Target, pilin from Acinetobacter johnsonii: MNYVARSQVASVLVELDGARAPYELVVSGNLANNTFTIENMGLPSVGSQHCTYIVYEPVAGASLPALECQLRNVVAILADESIFLDRQENGVWKCRTSLGISKQLKPKDCI

Starting nanobody: QVQLQESGGGLVQAGGSLRLSCAASGNTFSLYTQGWYRQAPGKEREFVAAIKSSGVTLYADSVKGRFTISRDNAKNTVYLQMNSLKPEDTAVYYCASSYTPYWGQGTQVTVSS

Structure prediction before any mutation:
Amino acid sequence: MNYVARSQVASVLVELDGARAPYELVVSGNLANNTFTIENMGLPSVGSQHCTYIVYEPVAGASLPALECQLRNVVAILADESIFLDRQENGVWKCRTSLGISKQLKPKDCI
Amino acid sequence: QVQLQESGGGLVQAGGSLRLSCAASGNTFSLYTQGWYRQAPGKEREFVAAIKSSGVTLYADSVKGRFTISRDNAKNTVYLQMNSLKPEDTAVYYCASSYTPYWGQGTQVTVSS
Repeated sequence: MNYVARSQVASVLVELDGARAPYELVVSGNLANNTFTIENMGLPSVGSQHCTYIVYEPVAGASLPALECQLRNVVAILADESIFLDRQENGVWKCRTSLGISKQLKPKDCI
Repeated sequence: QVQLQESGGGLVQAGGSLRLSCAASGNTFSLYTQGWYRQAPGKEREFVAAIKSSGVTLYADSVKGRFTISRDNAKNTVYLQMNSLKPEDTAVYYCASSYTPYWGQGTQVTVSS
């Protein structure tokens, strides 16, 4: 049964969604050092229970991805996988998972 | 750091077979999930198949029973054996890895009726 796996993925997505607003602030130049860092996203630099975070800066106006959680301390079916948030050049955010997260475990509208 | 190189695409008649290969550079291949997406003209990219480091395989319902994914960790290569090909399998096939958010360049598969 995959209840724990789905719960872990959902929890991680909530963590990443919390960083969208600070990401937008860096994009707009409204933070003091104006850099794309874990700290500027308001995330713990040492990670969380289930995440090692990576922050990506835009390339040609798009961030594909913008934010990544490399999953850790998760059930085996999720081991060595990641959850991403992409930010398109028009400012639209989309979630995406790595290859090894099956369709049943994906959040709604994640690709 | 990781580069993905697809090969093995081509034109094939319906009912035929092709074998796609994807070579990865770097020393982390054996630790991560490897696999394939495809994208047909005018359609969104879709998942095709993946093989986890444990050996567990995942397949899209549309290819299950016809496609087989495998890996050779000594050669840092993932393979997709595609049998009983149908015109609807026509697409660009992209190699992917859970280690990197980026794809390969893709290889064209065209299945004629």

The site combined strand residues such as Tyr56 and Phe84 with loops carrying Asp80, Glu81 and Leu99. In the starting complex, target Leu99 lay among nanobody Thr33, Tyr37, Phe47, Ala50 and Ala96, while target Glu81 paired with nanobody Lys52. Both chains are numbered sequentially, not by an antibody scheme. All structures and binding outcomes were computed rather than measured. Each mutant was compared with its parent, the best design at that point.

Changing alanine 50 to glycine in CDR2 was predicted to leave binding about the same. Without the methyl group, the position only grazed target Leu99, and nanobody Leu58 lost contact with target Ser102. Neither contact seemed essential, and the parent was kept.

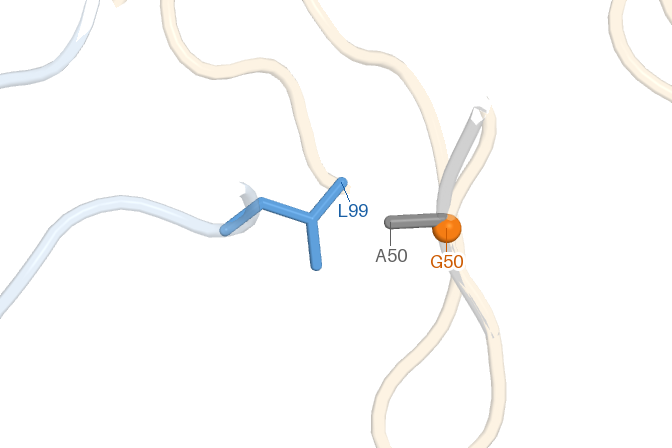
Alanine 50 to glycine beside target Leu99, with the old side chain gray, the new one orange and the target blue. Only one of the repeated predictions is pictured each time, with dashes for its possible hydrogen bonds; only those that persist from model to model count as bonds in the text.

Together, leucine 31 to isoleucine, leucine 58 to arginine and tyrosine 102 to phenylalanine were predicted to strengthen binding. Arg58 in CDR2 replaced contacts with target Gly100 and Ser102 by a hydrogen bond to the target Leu99 backbone. Phe102 in CDR3 settled against target Leu64, while Ile31 in CDR1 stayed peripheral. The pose shifted: nanobody Tyr32 left target Asp80 to meet Phe84 and hydrogen-bond to Glu68, and nanobody Phe47 and Ala50 drew away from target Leu99. No single mutation could be credited, and all three entered the new parent.

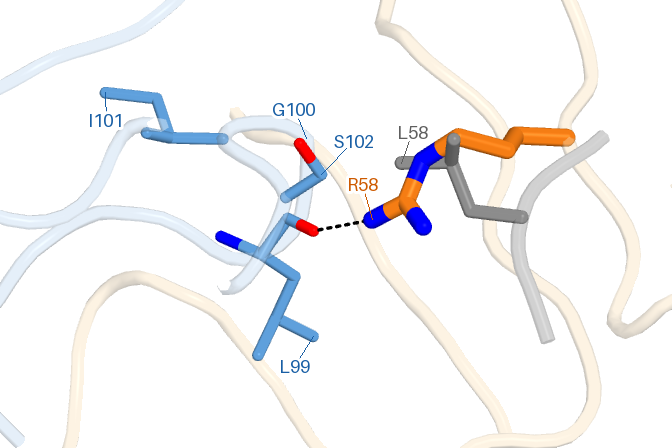
Leucine 58 to arginine, with target Leu99, Gly100, Ile101 and Ser102.

Replacing lysine 52 with arginine in CDR2 was predicted to weaken binding greatly. Arginine kept the salt bridge to target Glu81 and the hydrogen bond to the Ala79 backbone, but lost the bond to the Ile77 backbone and leaned on Asp80. Lysine's compact ammonium group probably fitted these acceptors better than a broad guanidinium.

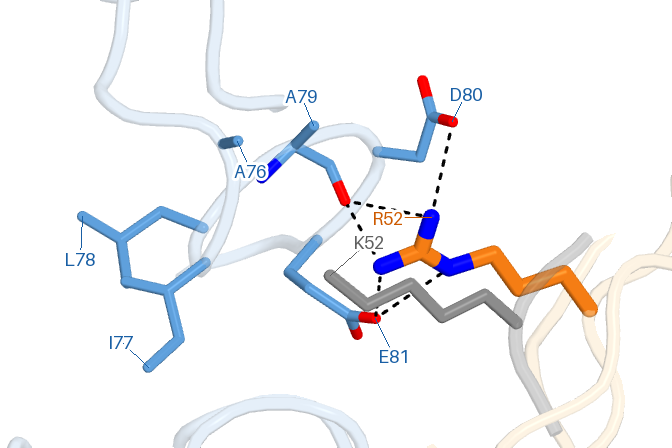
Lysine 52 to arginine, with target Ile77, Ala79, Asp80 and Glu81.

The mutant combining threonine 33 to asparagine, alanine 96 to glycine, serine 98 to aspartate and phenylalanine 102 to tyrosine had far weaker predicted binding and could not be placed reliably. In the parent, Thr33, Ala96 and Ser98 all engaged target Leu99, and Thr33 hydrogen-bonded to target Glu81. An aspartate near that glutamate may have been repelled.

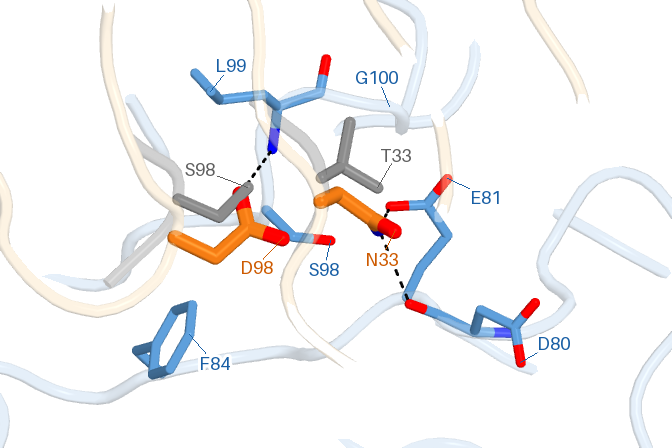
Serine 98 to aspartate and threonine 33 to asparagine, with target Glu81, Ser98 and Leu99.

Tyrosine 32 to valine, arginine 58 to glutamate, tyrosine 99 to arginine and proline 101 to alanine were jointly predicted to weaken binding. In a different pose, Arg99 left target Tyr56 and Pro65 for a salt bridge with Asp80, and Ala101 moved onto target Pro65 and Phe84. Val32 made no lasting contact, and Glu58 lacked the bond to target Leu99. The new charge pair apparently did not offset the losses.

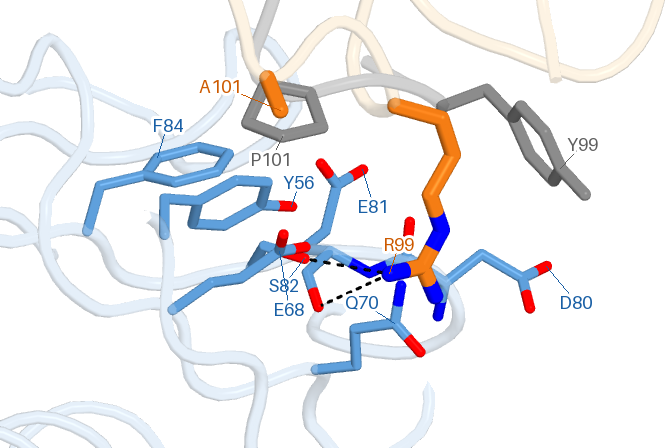
Tyrosine 99 to arginine and proline 101 to alanine near target Tyr56, Asp80 and Phe84, with the old binder laid onto the new pose.

Predicted binding fell sharply with lysine 52 to phenylalanine, serine 98 to tryptophan and tyrosine 99 to tryptophan. No dependable pose emerged. Phenylalanine could not supply lysine's charge or hydrogen bonds, and the tryptophans may have crowded CDR3 where its backbone bonded to target Arg96.

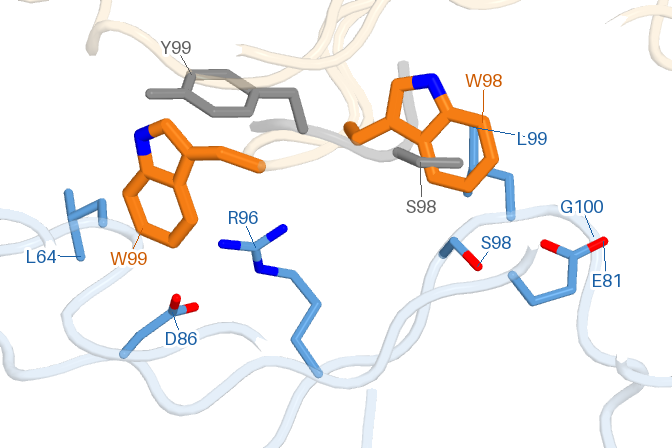
Serine 98 and tyrosine 99 to tryptophan, with target Arg96, Ser98 and Leu99.

Serine 54 to proline, in CDR2, was predicted to weaken binding severely, leaving the pose uncertain. The serine had hydrogen-bonded to target Asp80. Proline offered no donor and may also have distorted the loop carrying nanobody Lys52.

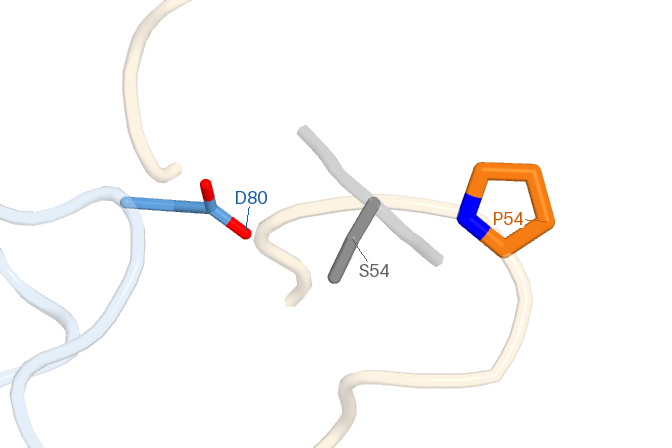
Serine 54 to proline beside target Asp80, with the mutant laid onto the parent's pose.

Combining tyrosine 32 to glutamine, threonine 33 to leucine and proline 101 to phenylalanine was predicted to weaken binding greatly. The complex could not be modelled with confidence. The mutations removed the ring lying against target Phe84, the hydroxyl bonded to Glu81 and the proline beside Leu64, and any of these losses could have contributed.

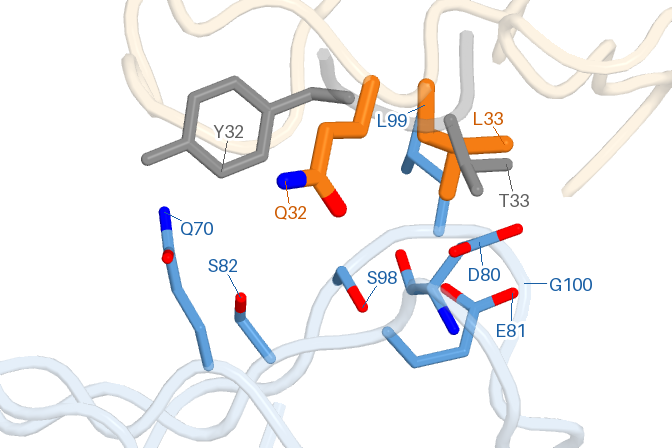
Threonine 33 to leucine and tyrosine 32 to glutamine, with target Asp80, Glu81 and Leu99.

A large predicted loss of binding followed lysine 52 to tryptophan, tyrosine 99 to arginine and proline 101 to glutamine. The pose was unresolved. Tryptophan could not pair with target Glu81, and polar side chains probably suited the nonpolar surface of target Tyr56, Leu64 and Pro65 poorly.

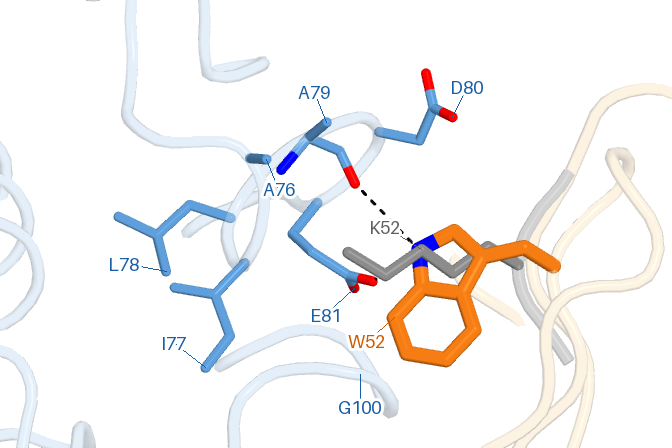
Lysine 52 to tryptophan, with target Ile77, Ala79 and Glu81.

Glutamine 34 to asparagine, lysine 52 to serine, arginine 58 to asparagine and tyrosine 99 to glycine were together predicted to weaken binding drastically, with no reliable placement. Every side chain became shorter, plausibly putting target Glu81, Leu99 and Tyr56 out of reach.

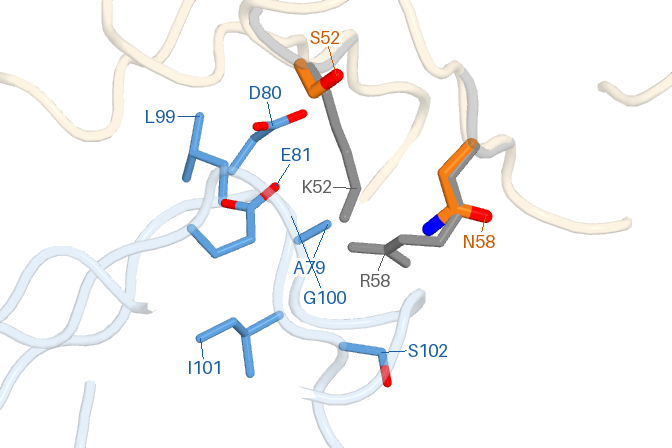
Lysine 52 to serine and arginine 58 to asparagine near target Glu81 and Leu99, with the mutant laid onto the parent's pose.

With threonine 33 to isoleucine, serine 98 to glycine and tyrosine 99 to valine, predicted binding was again far weaker. No trustworthy complex was obtained. The mutant lacked the hydroxyls suited to target Glu81 and the Leu99 backbone, as well as the ring against target Tyr56. Glycine may also have loosened CDR3.

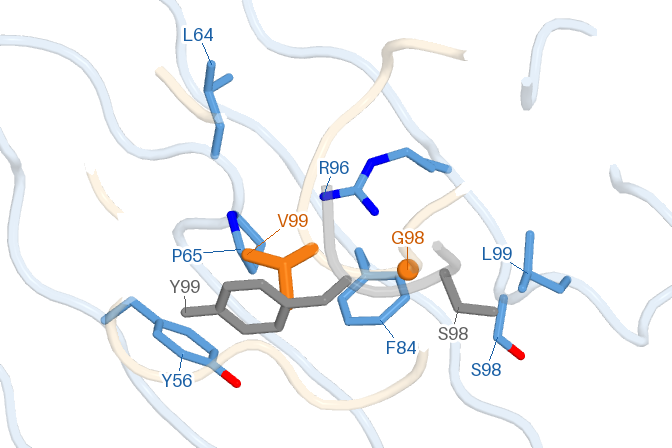
Tyrosine 99 to valine and serine 98 to glycine, with target Tyr56, Pro65, Arg96 and Leu99.

On its own, proline 101 to alanine was predicted to weaken binding. Alanine still rested against target Arg96 but no longer reached Leu64. The proline ring probably supplied both nonpolar surface and rigidity to CDR3.

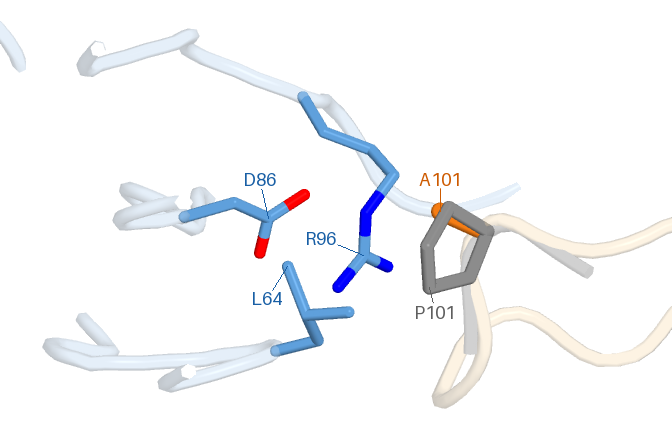
Proline 101 to alanine, with target Leu64, Asp86 and Arg96.

Changing serine 54 to glutamine was predicted to weaken binding greatly, and no clear pose was found. Glutamine can donate hydrogen bonds, so this result and the proline one suggested that the position beside target Asp80 needed a small residue compatible with the CDR2 turn.

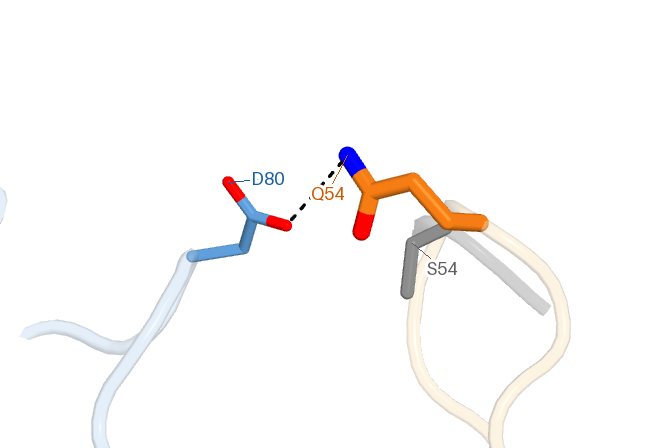
Serine 54 to glutamine beside target Asp80.

Tyrosine 99 to phenylalanine was predicted to strengthen binding. The ring still lay against target Tyr56 and Pro65, and the backbone still bonded to Arg96, so the contacts did not explain the gain. Removing an unpaired hydroxyl may have made the ring easier to bury. This mutant became the parent.

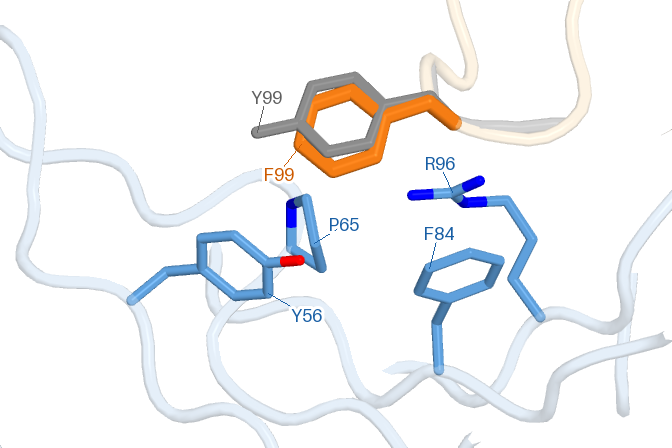
Tyrosine 99 to phenylalanine, with target Tyr56, Pro65, Phe84 and Arg96.

Predicted binding strengthened with glutamine 34 to methionine, serine 53 to arginine, threonine 100 to serine and phenylalanine 102 to tyrosine. Ser53 in CDR2 had only brushed target Asp80, whereas Arg53 lay against it and formed a salt bridge. Met34 and Ser100 remained marginal at target Leu99 and Arg96, and Tyr102 kept the contact with target Leu64. Nanobody Ser54 lost its bond to target Asp80, and Ala96 eased away from target Leu99. The salt bridge was a plausible cause of the gain but was not tested alone. All four mutations were carried forward.

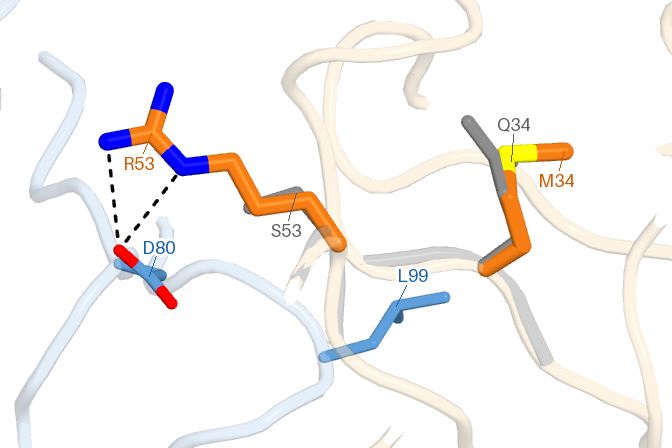
Serine 53 to arginine and glutamine 34 to methionine, with target Asp80 and Leu99.

Lysine 52 to valine, serine 98 to histidine and phenylalanine 99 to glutamine were predicted to weaken this parent's binding severely. The pose was indeterminate. The charge facing target Glu81 and the ring against target Tyr56 were both gone, and histidine added bulk near target Leu99.

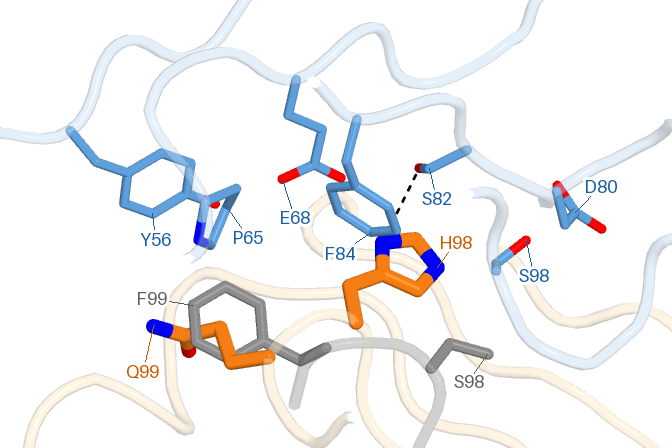
Serine 98 to histidine and phenylalanine 99 to glutamine, with target Tyr56, Pro65 and Phe84.

Serine 98 to threonine was predicted to weaken binding greatly, and the nanobody could not be positioned reliably. The serine had sat against target Ser98, bonding to the target Leu99 backbone and, through its own backbone, to target Arg96. Threonine retained a hydroxyl, so its extra methyl probably did not fit.

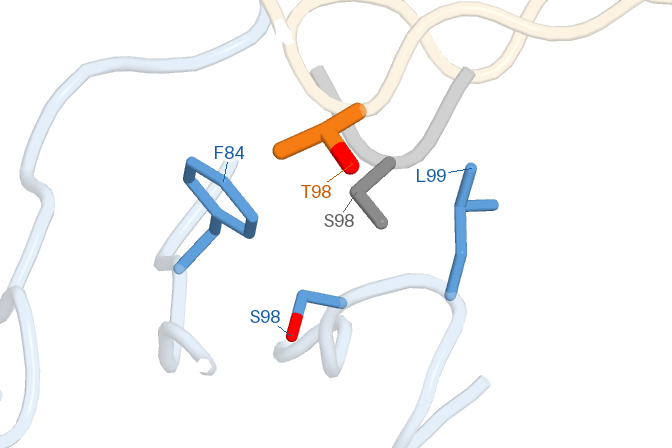
Serine 98 to threonine, with target Phe84, Ser98 and Leu99.

The mutant with lysine 52 to leucine, alanine 96 to valine and serine 98 to tyrosine also showed far weaker predicted binding, without a credible pose. Leucine could not form the salt bridge to target Glu81, and the two larger CDR3 residues may have crowded target Leu99.

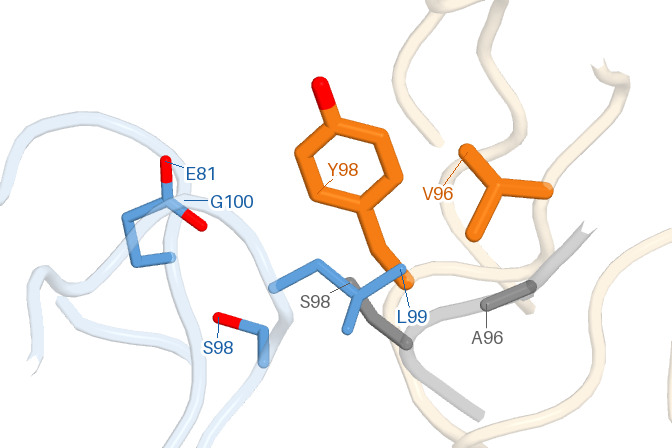
Serine 98 to tyrosine and alanine 96 to valine, with target Glu81, Ser98 and Leu99.

The best design carried Ile31, Met34, Arg53, Arg58, Phe99 and Ser100. Its interface was modelled with confidence, and it was predicted to bind far more strongly than the starting nanobody.

Final nanobody: QVQLQESGGGLVQAGGSLRLSCAASGNTFSIYTMGWYRQAPGKEREFVAAIKRSGVTRYADSVKGRFTISRDNAKNTVYLQMNSLKPEDTAVYYCASSFSPYWGQGTQVTVSS

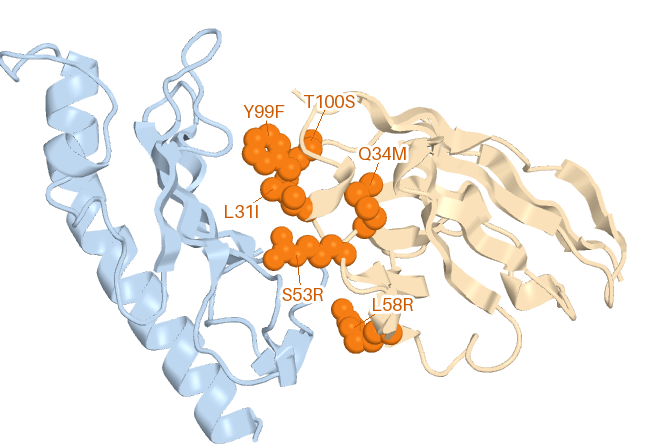
The final complex, with the target pale blue, the nanobody pale orange and side chains differing from the start as orange spheres.

Overall, the predictions favored positive charge facing the target's acidic loop: specifically lysine at nanobody position 52 for Glu81 and the nearby backbone and, less certainly, arginine at 53 for Asp80. Around target Leu99, the best design used Thr33, Tyr37 and Arg58, with Thr33 also bonding to target Glu81. The target surface of Tyr56, Leu64 and Pro65 favored rings, namely nanobody Phe99, Pro101 and either tyrosine or phenylalanine at 102. Nanobody Tyr32 supplied a ring for target Phe84 and a hydroxyl for Glu68. Small serines were preferred at nanobody positions 54 and 98. The predictions argued against enlarging either serine, replacing Lys52 even with arginine, or trimming Pro101, while nonaromatic residues at 32 and 99 fared poorly but were tested only in combinations.